Client: The target is a FimH-like protein from Leptospira: MKIRKLYVCLFCFIWMLTVQIQADAPPTRFEDKLDGTVLDKRTGLIWQICAAGLGSHNGSGRSTCGMSSGNLSGNADQYHWGDALRYCNGSLAKKPPVLPAGKTWRLPNINELKSIVDRSQLNPAMDTSVLIAGGDYYWTSTTTNTNFANAWTVNFLYGSAYVTSTKDWGYYVRCVAGP

The starting minibinder is: LLEKYSDVDAVLAMPPAEFLAARRAVMEEFDRRRKAGELSPEQEQRHIKALARYAAHEDKIEAAEQ

How does it sit?

Consultant: All structures and binding outcomes here are computed, not measured. The binder's second and third helices lie against a site made mostly of loops. Its M27, F30, R34, I48, L51 and A52 gather around the target's L122, L157 and Y158. Further along, binder E58 and E62 meet target Y162, while D59 forms salt bridges with target K114 and R119. Each candidate is compared with the reference, the best design so far.

Client: In the binder, A17 has no steady target contact and A52 rests on target L122. Briefly: A17E+A52S and binding?

Consultant: No real effect is predicted, so the reference stays. E17 makes no lasting contact, while S52 keeps L122 and adds target Y158. Serine is probably small enough to fit.

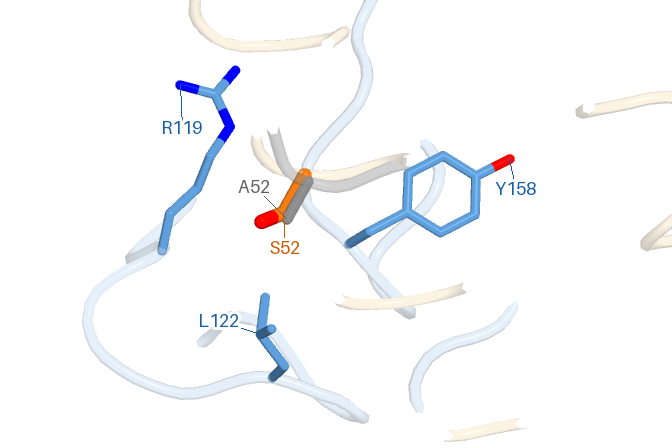
A52S near target R119, L122 and Y158, with the old side chain gray, the new one orange and target residues blue. These views use one predicted model apiece and draw its polar contacts as dashes; the text counts only contacts that most of the models share.

Client: F30, in helix 2, lies against target Y158. Does F30W damage binding?

Consultant: It does; predicted binding suffers badly. Tryptophan touches target L157 as well as Y158, but extra contact need not mean a better fit. The larger ring may crowd this spot.

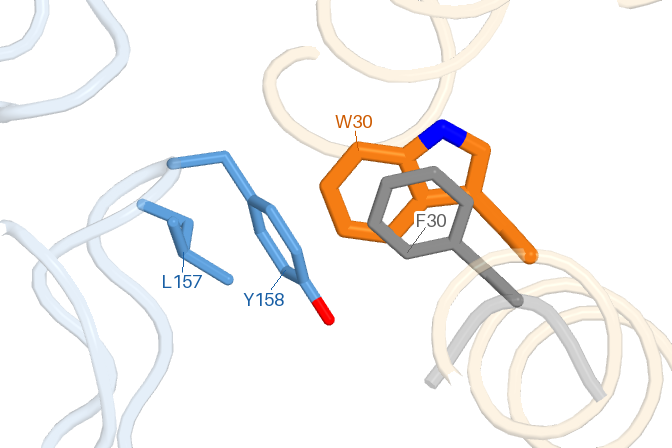
F30W beside target L157 and Y158.

Client: I48 nestles against target L122, N123, L157 and Y158, and A56 grazes target R119. Which way does I48H+A56F move binding?

Consultant: Sharply downward in the prediction, with no reliable placement of the binder. Polar histidine may suit that largely hydrophobic patch poorly, but the bulky F56 could also be responsible.

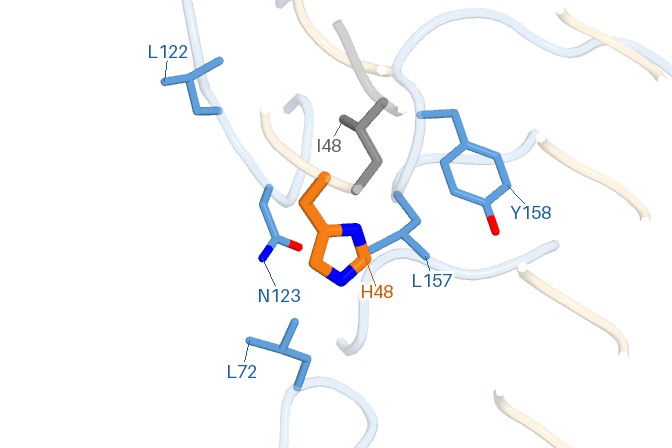
I48H among target L72, L122, N123, L157 and Y158.

Client: M27 contacts target Y158 and V163, and A52 meets target L122. Is M27V+A52E worse than the reference?

Consultant: Yes, it is predicted to be far worse, and its position on the target becomes uncertain. Valine lacks methionine's reach, and glutamate brings charge beside a leucine; either could matter.

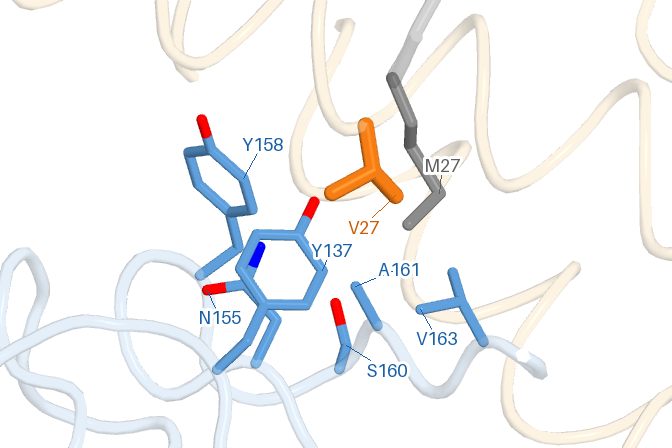
M27V with target Y137, Y158, S160 and V163 among its neighbors.

Client: L12, in helix 1, has no stable contact, and A56 only brushes target R119. What follows from L12E+A56Q?

Consultant: Modelled binding becomes weaker. E12 stays off the target and Q56 still only brushes R119, so the contacts don't explain the loss.

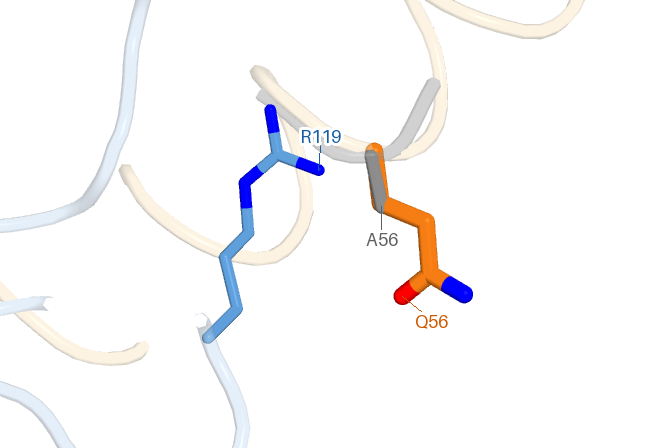
A56Q near target R119.

Client: Back to A52, against target L122. Briefly: A52S alone?

Consultant: Essentially no predicted effect. S52 again touches L122 and Y158, and binder D59 gains contact with target Y162. Serine seems tolerated, without offering an advantage.

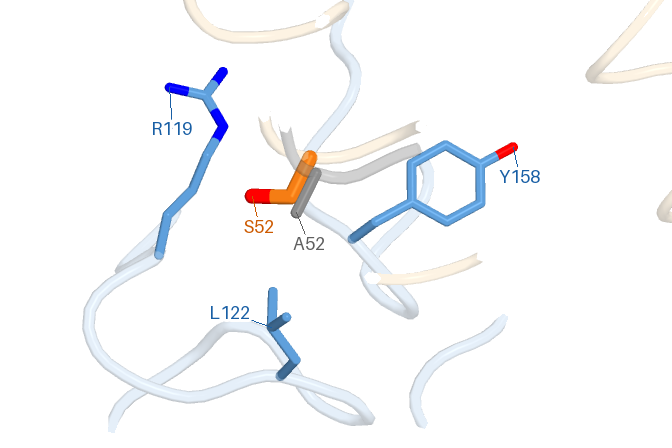
A52S with target R119, L122 and Y158.

Client: K60, in helix 3, makes no lasting target contact. Does K60E harm binding?

Consultant: It doesn't; computed binding is stable. E60 also stays clear of the target, which probably explains why reversing the charge matters so little.

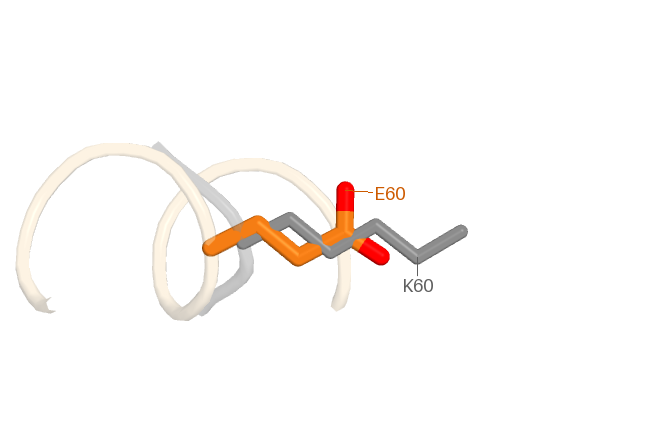
K60E, with no target residue close enough to draw.

Client: For A52D, again replacing the alanine against target L122, what is the direction of any change?

Consultant: Steeply downward: predicted binding deteriorates and no convincing pose emerges. Since serine is tolerated, the likely problem is a larger, charged group against a hydrophobic surface. That could also account for M27V+A52E.

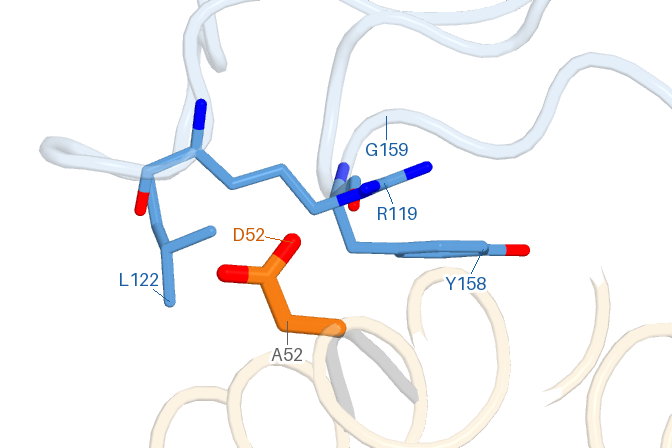
A52D laid onto the reference pose, near target R119, L122, Y158 and G159.

Client: L1 has no steady contact, while E58 hydrogen-bonds to target S160 and leans on target Y162. Is L1M+E58Q worse than the reference?

Consultant: No, it is predicted to be better, and it becomes the reference. Q58 keeps Y162 without the S160 hydrogen bond, binder A52 gains target Y158, and M1 makes no steady contact. Removing a charge beside the aromatic ring may help, but neither mutation is tested alone.

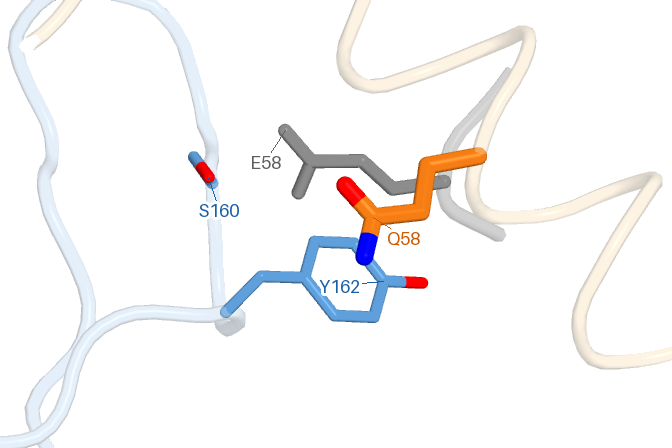
E58Q beside target S160 and Y162.

Client: A50, in helix 3, doesn't engage the target. What consequence does A50R have?

Consultant: Binding is expected to weaken. R50 doesn't engage it either. Binder M27 picks up target Y158, but A52 loses that residue, Q58 loses target Y162, and D59 loses its hydrogen bond to Y162. The effect looks indirect, perhaps a shift in how the helix sits.

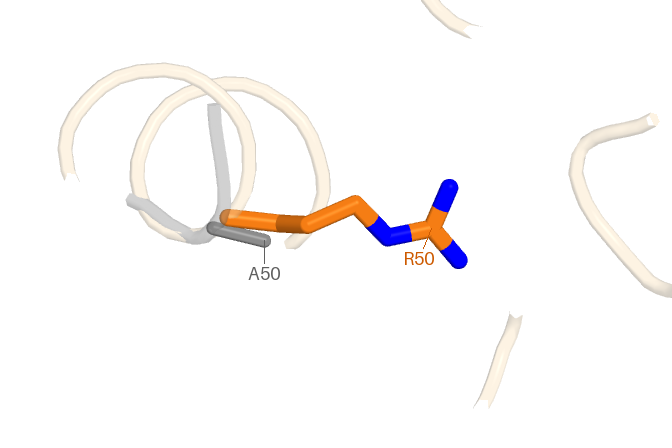
A50R, with no target residue near enough to show.

Client: Q43 also lacks a stable contact. Briefly: Q43E and binding?

Consultant: No appreciable effect in the model. E43 remains off the interface, where an added charge is presumably easy to accommodate.

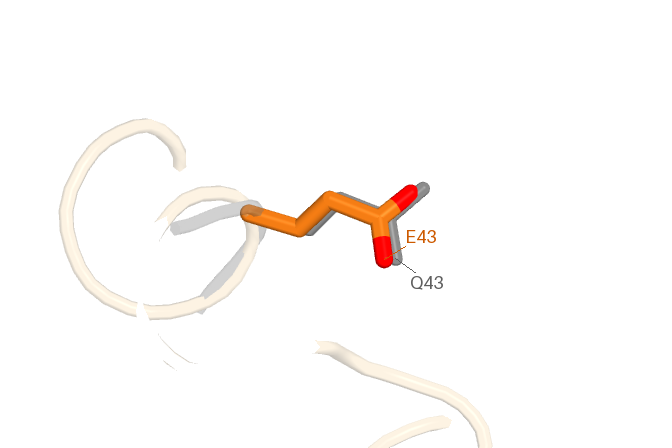
Q43E, with no target residue within drawing range.

Client: L51 presses against target Y158. Does L51G damage binding?

Consultant: It does; predicted binding suffers greatly, and the binder has no dependable placement. Glycine removes the hydrophobic side chain covering the tyrosine and may also loosen the helix.

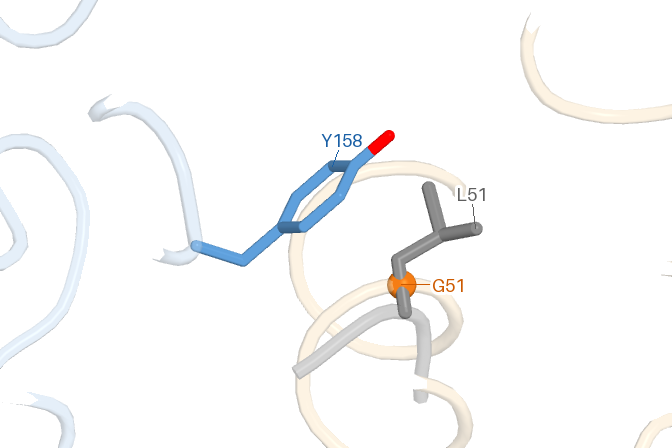
L51G beside target Y158.

Client: I48 touches target L122, N123, L157 and Y158, and Q58 touches target Y162. Which way does binding go with I48F+Q58I?

Consultant: Far downward by prediction, with no well-defined complex. Phenylalanine is hydrophobic but may be the wrong shape for isoleucine's niche. The loss of the polar Q58 could equally contribute.

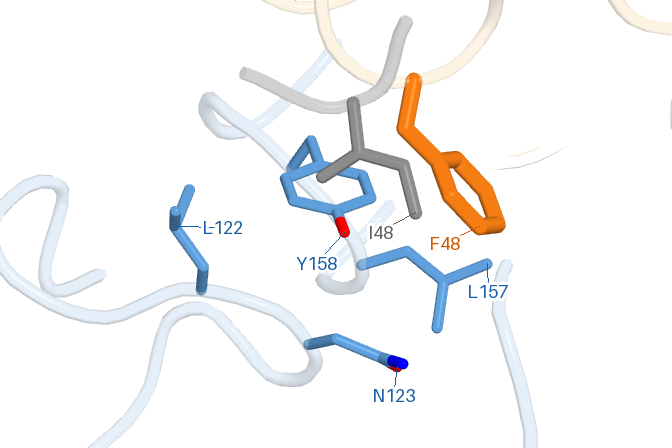
I48F among target L122, N123, L157 and Y158.

Client: In the reference, R34 forms a salt bridge with target D136 and lies along target L157, while A55 sits against target S160. Is R34Q+A55S worse?

Consultant: Yes, much worse in the model, and the pose is unresolved. Glutamine cannot keep the salt bridge, and serine adds a hydroxyl where space may be tight. Their shares cannot be separated.

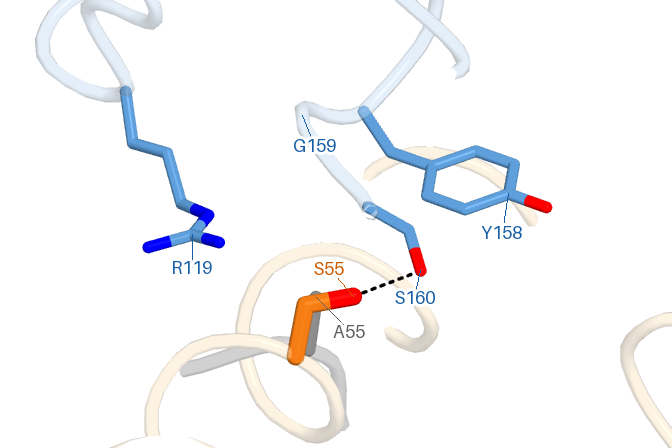
A55S near target R119, Y158, G159 and S160.

Client: I48 again sits among target L122, N123, L157 and Y158, with A56 skimming target R119. What does I48E+A56D do?

Consultant: Predicted binding becomes far weaker, without a trustworthy pose. Burying glutamate among leucines is probably costly, although D56, which tends to destabilize helices, may contribute.

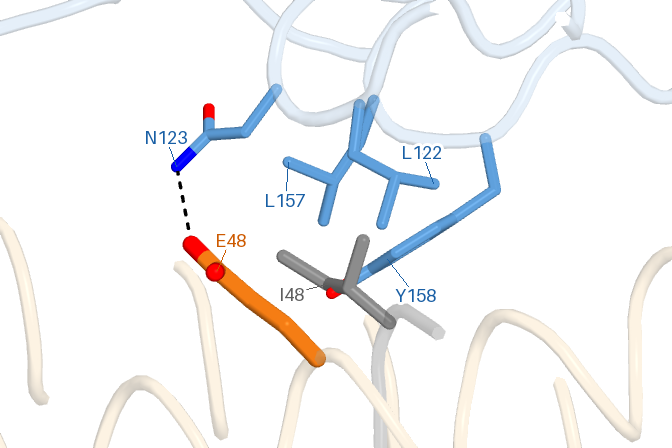
I48E among target L122, N123, L157 and Y158.

Client: D59 makes a salt bridge with target R119, and both hydrogen-bonds to and rests on target Y162. Briefly: D59N and binding?

Consultant: It heavily impairs predicted binding, leaving no clear placement. Asparagine is nearly the same size but neutral, which suggests that the negative charge facing R119 is what matters.

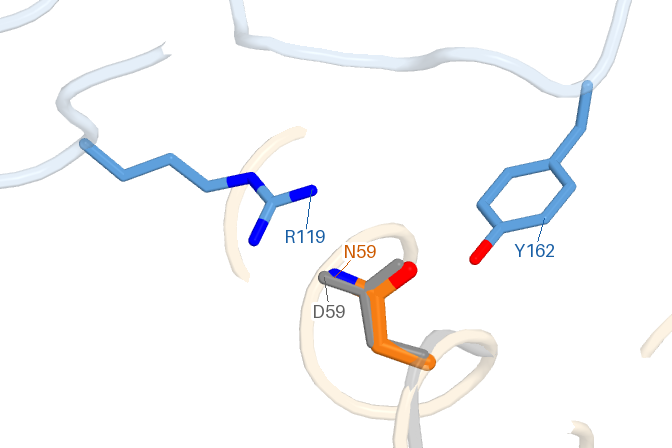
D59N laid onto the reference pose, beside target R119 and Y162.

Client: R23 starts out hydrogen-bonded to the backbone of target Y162, but in the reference it only grazes that residue and S160. Does R23N damage binding?

Consultant: It doesn't; predicted binding improves, and this becomes the reference. N23 has no steady target contact, while binder M27 gains contact with target Y158. Removing a long, loosely engaged arginine may let its neighbor settle.

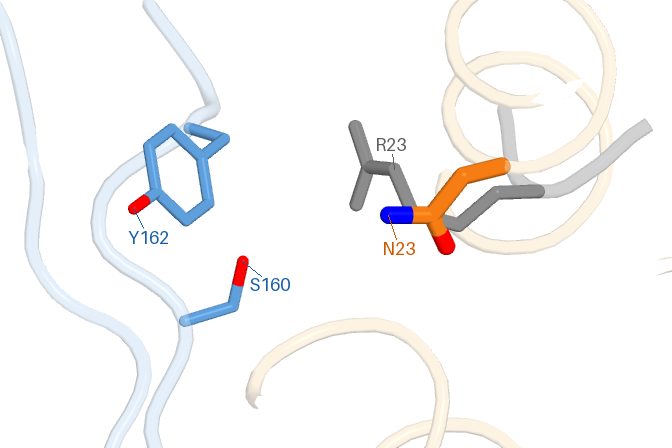
R23N near target S160 and Y162.

Client: Which design is best overall?

Consultant: The one carrying L1M+R23N+E58Q: MLEKYSDVDAVLAMPPAEFLAANRAVMEEFDRRRKAGELSPEQEQRHIKALARYAAHQDKIEAAEQ

It is predicted to bind far better than the starting design, and its modelled interface is well defined.

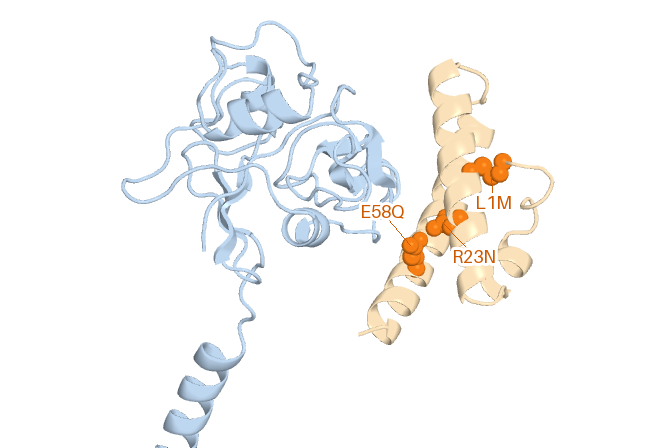
The final complex, with the target pale blue, the binder pale orange and the changed side chains as orange spheres.

Client: So what does this target want from a binder?

Consultant: The predictions favor closely fitted hydrophobic side chains around target Y158, supplied by binder M27, F30, I48 and L51, with I48 also reaching target L122 and L157. Tryptophan at 30 and glycine at 51 are each strongly disfavored. Keeping M27 and I48 looks prudent, though they are changed only alongside other mutations. Position 52 favors a small, uncharged residue, alanine or serine.

Around that patch, the predictions favor a negative charge at binder 59, facing target K114 and R119. The best design also keeps R34 paired with target D136, D31 against Y137, a small A55 against S160, and Q58 and E62 along Y162. At 23, the shorter, neutral asparagine is preferred to arginine.

Avoid acids against the hydrophobic patch, extra bulk within it, and neutralizing D59. Away from the interface, glutamate is tolerated at 17, 43 and 60, but A50R shows that even a position without target contact can weaken predicted binding.